Interviewer: A serine at the start of a helix stands out in this site. What protein are we looking at?

Designer: A bacterial anti-sigma factor antagonist, paired with a 76-residue minibinder. Every structure and binding effect we discuss is computed rather than measured.

Interviewer: The target sequence is: MNFDVTEERGVILIILNGEMVGGPDATALSEKLHDLITDNKKKIMLDMSEVRWMNSSGLGILIGALNTIRKADGNLKLFGLTDKPRHLLKITQLDKVFDICQTKEEAIDQFV

The starting binder is: GVDELIDELIRGNEAIEKYVPNPVYQSVAEGERGLLEIVRRLPLEYAVEFAMEFKEAYESLRAQAEAWLAEQAANN

Predicted structure:
Amino acid sequence: MNFDVTEERGVILIILNGEMVGGPDATALSEKLHDLITDNKKKIMLDMSEVRWMNSSGLGILIGALNTIRKADGNLKLFGLTDKPRHLLKITQLDKVFDICQTKEEAIDQFV
Amino acid sequence: GVDELIDELIRGNEAIEKYVPNPVYQSVAEGERGLLEIVRRLPLEYAVEFAMEFKEAYESLRAQAEAWLAEQAANN
Repeated sequence: MNFDVTEERGVILIILNGEMVGGPDATALSEKLHDLITDNKKKIMLDMSEVRWMNSSGLGILIGALNTIRKADGNLKLFGLTDKPRHLLKITQLDKVFDICQTKEEAIDQFV
Repeated sequence: GVDELIDELIRGNEAIEKYVPNPVYQSVAEGERGLLEIVRRLPLEYAVEFAMEFKEAYESLRAQAEAWLAEQAANN
């Protein structure tokens, strides 16, 4: 997994690419989130539309990200869930914990 | 069994949260530990599969944290 970071209308967009399976990529994302929070960037959305595979450890990465952002009084939104990540969120009932939007524009509009 | 593996993984991630003074690693460990509590309550087939995946993730995280600790000690 790798990711790209951009900013759009005051909201940080992190575009995830590849398989979300834990390991060094979890640490890389955690480092980026801590850097963003230090810069007072607390409105964060994850674009998951290019993540077609995820295991349970990948779901742990999402929980870690949520906790990190919430401790800083920020908000995390997800959009673009594909079948496998959606399935994992559903069976763990974490689909009720995450703020899930259908599109990037919906996520941005909800930060207003 | 799988419950014993889950308990070991929770304790391992808790140790990273408590004893590795690096919030990057602490945050990852917190997320993994939080999800392991959920995994314990899932049907057995999911719990076994997920616990094995978390074992691999924990071993990677521990190796990174140990390398970071060794680097800090060498720089002192």

How do they meet?

Designer: The binder's second helix runs past target His34, Gly60, Ile63 and Asn67. Its third covers that serine, Ser56, and the target's hydrophobic Leu88 and Ile91.

Interviewer: The first candidate mutates the binder's glutamate 32 to glutamine and phenylalanine 54 to tryptophan. What happens?

Designer: It is a better predicted binder and becomes the incumbent. Position 32, in the second helix, gives up a hydrogen bond to target Ser57. In the third, Trp54 keeps phenylalanine's contact with Ser57 and hydrogen-bonds to target Ser56, which a phenyl ring cannot do. This candidate alone cannot divide the credit.

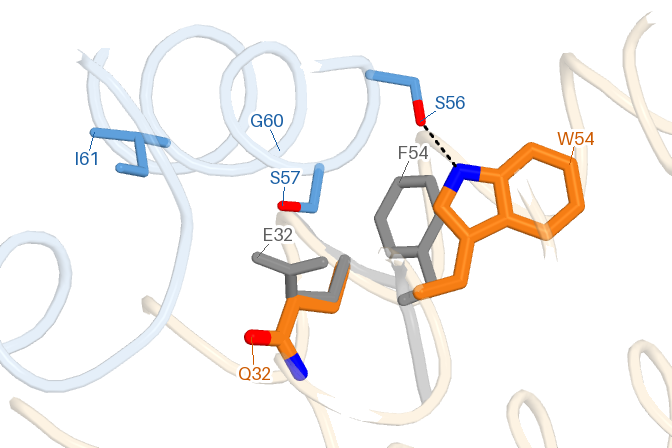
Phenylalanine 54 to tryptophan and glutamate 32 to glutamine near target Ser56, Ser57 and Gly60, with old side chains gray, new ones orange and target residues blue. Here and below, any dashes link polar atoms that lie close in one sampled model; the discussion ignores those that don't recur across predictions.

Interviewer: What about valine 24 to serine with serine 27 to tyrosine?

Designer: Predicted binding is greatly reduced. Early in the second helix, Ser24 loses valine's contacts with target Thr27 and Ser30. Tyr27 rests against target His34 but forfeits serine's hydrogen bonds to it and Thr68, perhaps being too long to reproduce them.

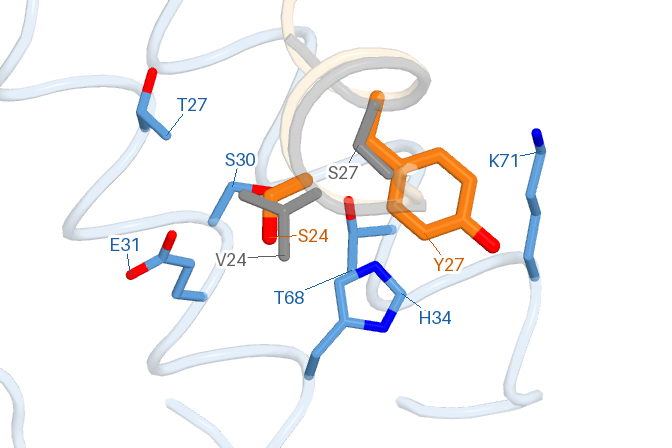
Serine 27 to tyrosine and valine 24 to serine, with target Thr27, Ser30, His34 and Thr68.

Interviewer: And glycine 34 to glutamine?

Designer: That outperforms the incumbent in silico and replaces it. Glycine, midway along the second helix, only grazes target Ile63. Glutamine lies against it and hydrogen-bonds to target Asn67, apparently suiting a spot where greasy and polar surfaces meet.

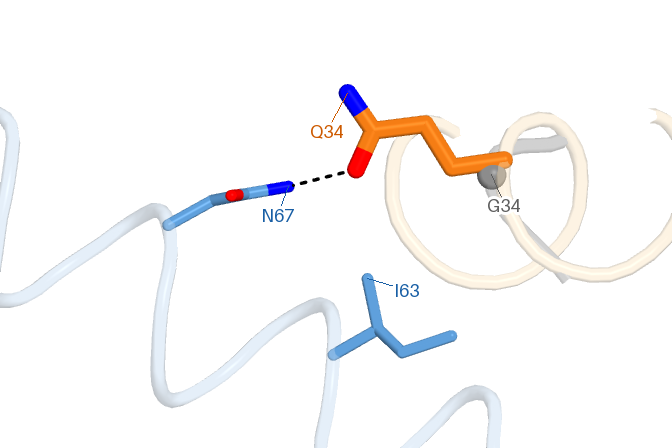
Glycine 34 to glutamine beside target Ile63 and Asn67.

Interviewer: Tyrosine 25 to histidine, plus glycine 31 to glutamine?

Designer: A far poorer predicted binder, with no reliable docked arrangement to inspect. In the incumbent, Tyr25 contacts target Thr27, and Gly31 skims target Gly60, Ile63 and Gly64. Glutamine may not fit that close approach between helices, but this is inference.

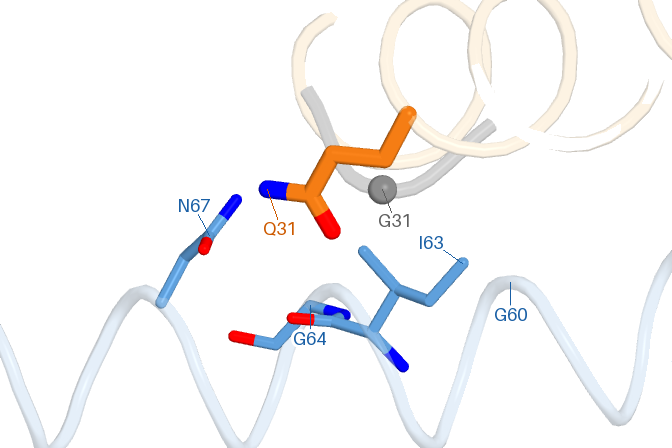
Glycine 31 to glutamine, with target Gly60, Ile63, Gly64 and Asn67.

Interviewer: How do serine 27 to leucine and glutamate 53 to aspartate fare?

Designer: They are predicted to impair binding severely. Leu27 touches target Thr68 and Lys71 but has no hydroxyl for serine's hydrogen bonds. In the third helix, the shorter Asp53 keeps a hydrogen bond to target Ser56 but loses the one to its backbone. Either loss could matter.

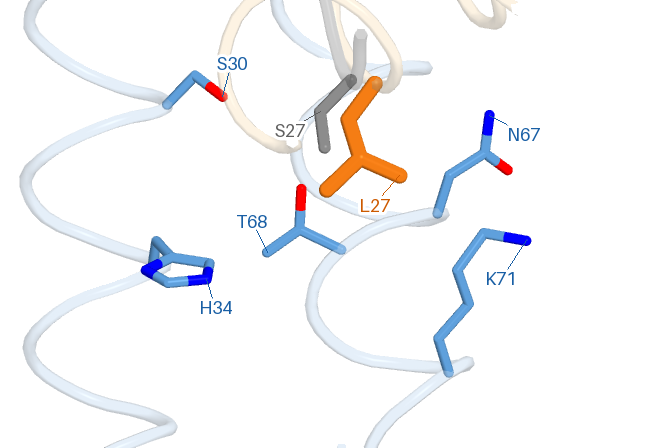
Serine 27 to leucine near target His34, Thr68 and Lys71.

Interviewer: Leucine 35 to glycine, together with alanine 47 to lysine?

Designer: Predicted binding is greatly improved, and both mutations enter the incumbent. Leu35, in the second helix, contacts target Ser57, Leu59, Gly60 and Ile63, whereas glycine only brushes Ile63. However, binder Trp54 now reaches target Leu59, and binder Phe50 reaches target Leu88. Removing leucine may let the aromatics settle in. Position 47 has no consistent target contact either way, though lysine could contribute indirectly.

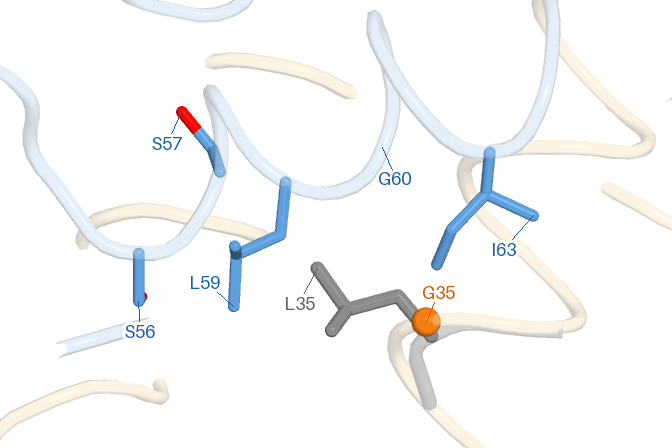
Leucine 35 to glycine, with target Ser57, Leu59, Gly60 and Ile63.

Interviewer: Suppose glutamine 32 goes back to glutamate?

Designer: Predicted binding is essentially unchanged, so glutamine stays. Both residues scarcely reach target Gly60. That suggests tryptophan drove the first candidate's gain, although the surroundings have since changed.

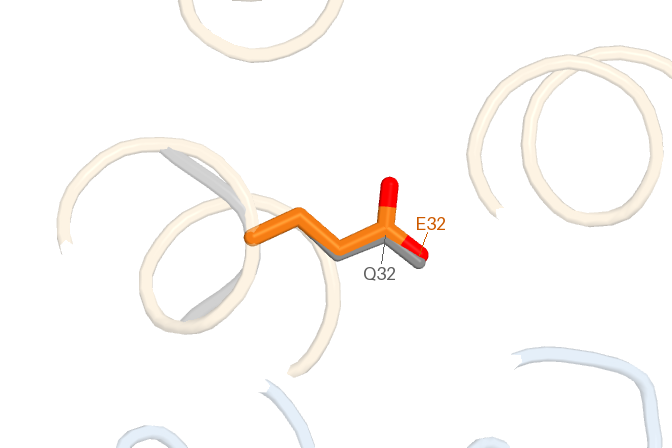
Glutamine 32 to glutamate, with no target residue close enough to draw.

Interviewer: What does tryptophan 54 to glutamine do?

Designer: It is predicted to weaken binding. Glutamine hydrogen-bonds to the backbone of target Ser56, but loses the ring's contacts with Ser57, Leu59 and Gly60. Polarity alone seems no substitute for a broad, flat surface.

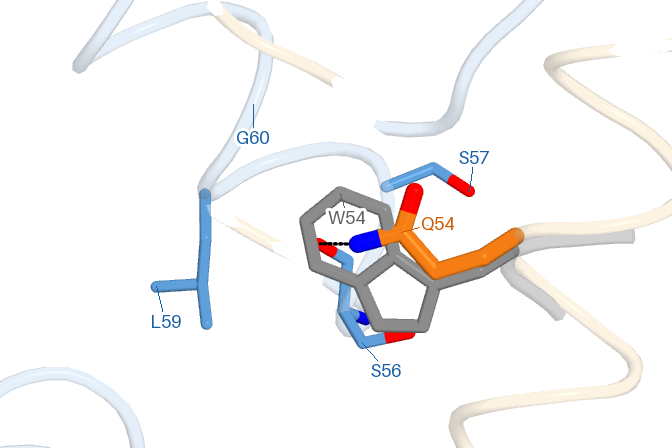
Tryptophan 54 to glutamine beside target Ser56, Ser57, Leu59 and Gly60.

Interviewer: And glycine 31 to serine with tryptophan 54 to proline?

Designer: The pair badly underperforms in silico. Ser31 presses against target Gly60, while Pro54 hardly meets the target and may distort its own helix. Binder Pro23 and Val24 also lose backbone hydrogen bonds to target His34 and Ser30, suggesting the binder shifts.

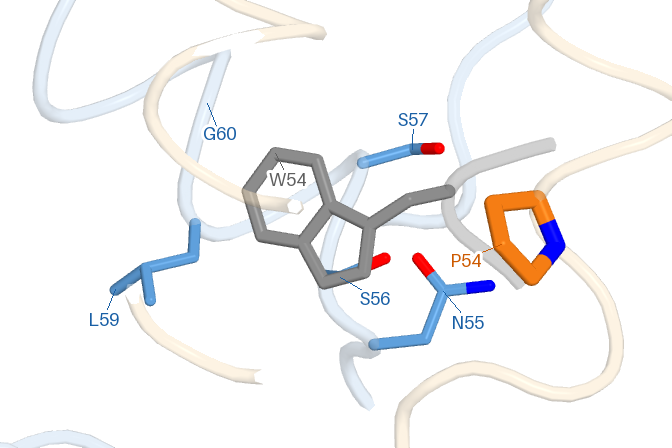
Tryptophan 54 to proline, with target Ser56, Ser57, Leu59 and Gly60.

Interviewer: Glutamate 30 to histidine?

Designer: Predicted binding is about the same, and the incumbent stands. This second-helix position still touches target Asn67, but its salt bridge to target Lys71 disappears, as does binder Gln34's hydrogen bond to Asn67. The contacts don't explain why that costs so little.

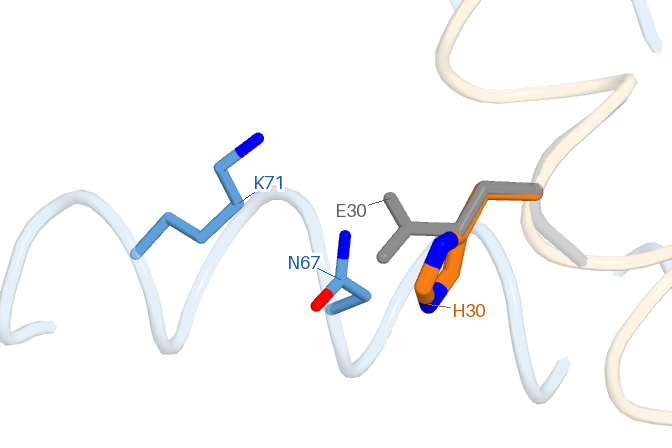
Glutamate 30 to histidine near target Asn67 and Lys71.

Interviewer: What of glutamine 34 to tyrosine and glycine 35 to lysine?

Designer: That candidate is a much poorer predicted binder. Tyr34 keeps contact with target Ile63 but drops the bond to Asn67. Lys35 lies against target Leu59, Gly60 and Ile63, while binder Trp54 loses target Ser57 and Leu59. Lysine plausibly crowds the tryptophan and brings charge to a greasy patch.

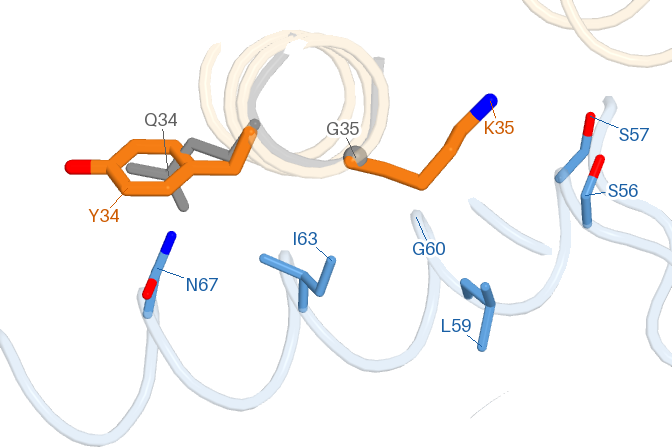
Glycine 35 to lysine and glutamine 34 to tyrosine, with target Leu59, Gly60, Ile63 and Asn67.

Interviewer: Phenylalanine 50 to isoleucine, along with glutamate 53 to lysine?

Designer: Predicted binding is sharply reduced. In the third helix, Ile50 stays by target Ser56 but no longer reaches Leu88 or Ile91. Lys53 touches target Asn55 yet cannot accept the hydrogen bonds glutamate takes from Ser56.

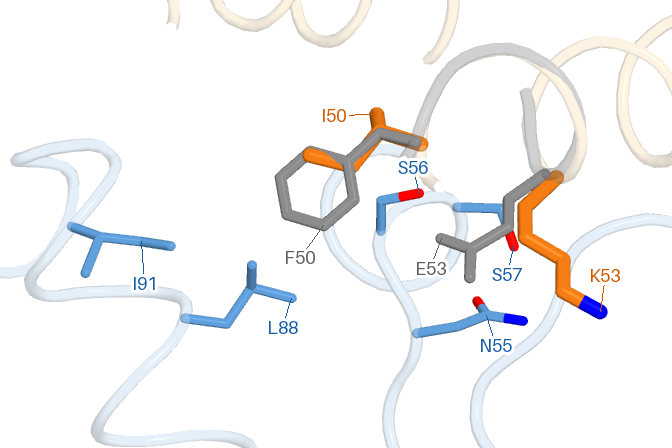
Phenylalanine 50 to isoleucine and glutamate 53 to lysine, with target Asn55, Ser56, Leu88 and Ile91.

Interviewer: How about phenylalanine 50 to tyrosine with tryptophan 54 to threonine?

Designer: It underperforms the incumbent in silico. Tyr50 preserves the contacts with target Leu88 and Ile91 and adds target Trp53. Thr54 makes only glancing contact, so the missing tryptophan is the likelier cause, though neither mutation is isolated.

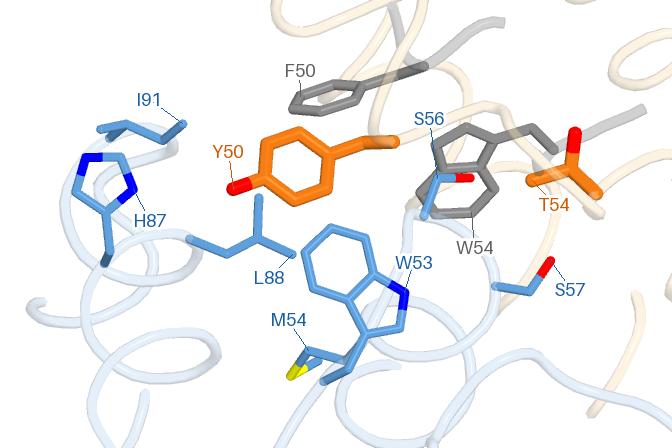
Phenylalanine 50 to tyrosine and tryptophan 54 to threonine near target Trp53, Ser56, Leu88 and Ile91.

Interviewer: Glycine 31 to serine, now with phenylalanine 50 to glutamate?

Designer: These are predicted to weaken binding greatly. Ser31 hydrogen-bonds to the backbone of target Gly60, and Glu50 to target Ser56. But the ring's hydrophobic contacts with target Leu88 and Ile91 vanish, and binder Pro23, Val24 and Ser27 lose hydrogen bonds. The new polar links apparently cannot compensate.

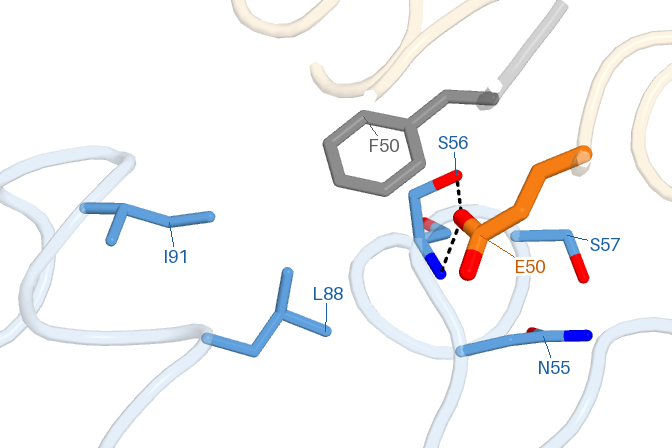
Phenylalanine 50 to glutamate, with target Ser56, Leu88 and Ile91.

Interviewer: What about glutamate 53 to arginine alone?

Designer: It is a poorer predicted binder. Arginine keeps contact with target Asn55 but loses glutamate's hydrogen bonds to Ser56. An acid probably suits this spot because the start of a helix offers free backbone NH groups and a partial positive charge.

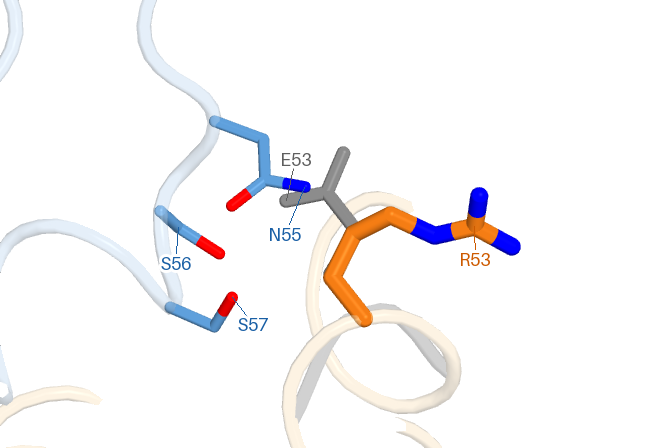
Glutamate 53 to arginine beside target Asn55, Ser56 and Ser57.

Interviewer: And glycine 35 to alanine with glutamate 53 to leucine?

Designer: Together they are predicted to impair binding heavily. Ala35 touches target Leu59, and Leu53 cannot hydrogen-bond to target Ser56. Binder Phe50 also slips off target Ser56, Leu88 and Ile91. Either the added methyl or the missing acid could be responsible.

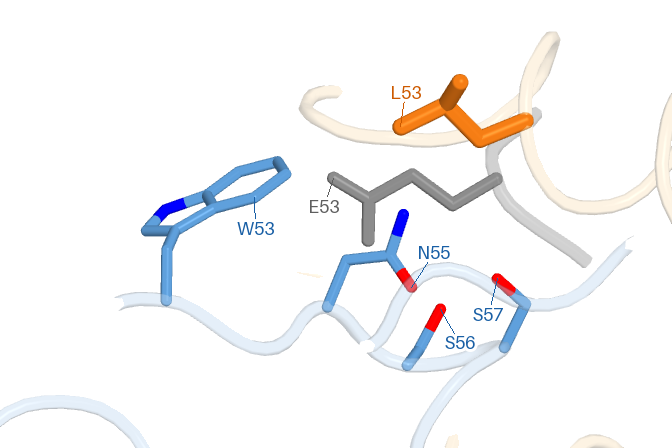
Glutamate 53 to leucine near target Asn55, Ser56 and Ser57.

Interviewer: Which design comes out best overall?

Designer: The one carrying Gln32, Gln34, Gly35, Lys47 and Trp54, a far better predicted binder than the start, with a confidently modelled interface.

Its sequence is: GVDELIDELIRGNEAIEKYVPNPVYQSVAEGQRQGLEIVRRLPLEYKVEFAMEWKEAYESLRAQAEAWLAEQAANN

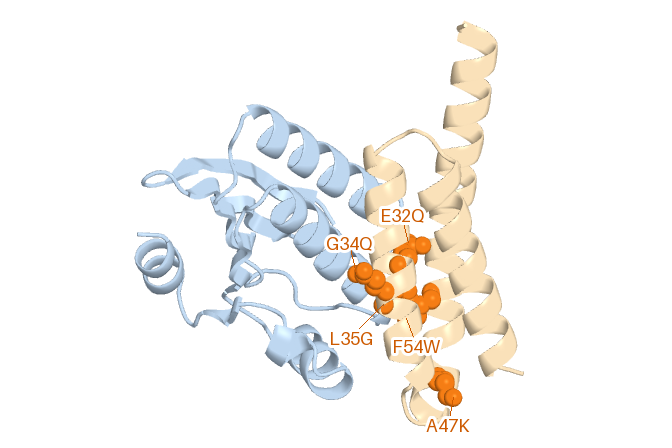
The whole final complex, with the target pale blue, the binder pale orange and side chains that differ from the start as orange spheres.

Interviewer: So what does this target want from a binder?

Designer: The predictions favor tryptophan at binder position 54, spanning target Ser56 to Gly60, glutamate at 53 to hydrogen-bond with Ser56, and glutamine at 34 against target Ile63 and Asn67. Evidence from paired mutations, which is less certain, favors an aromatic at 50 for target Leu88 and Ile91, glycines at 31 and 35 to leave room, valine at 24 for packing and serine at 27 for hydrogen bonds. Positions 30 and 32 tolerate the swaps tried. The things to avoid appear to be positive charge at 53, smaller side chains at 54, and bulk where the helices pass closest.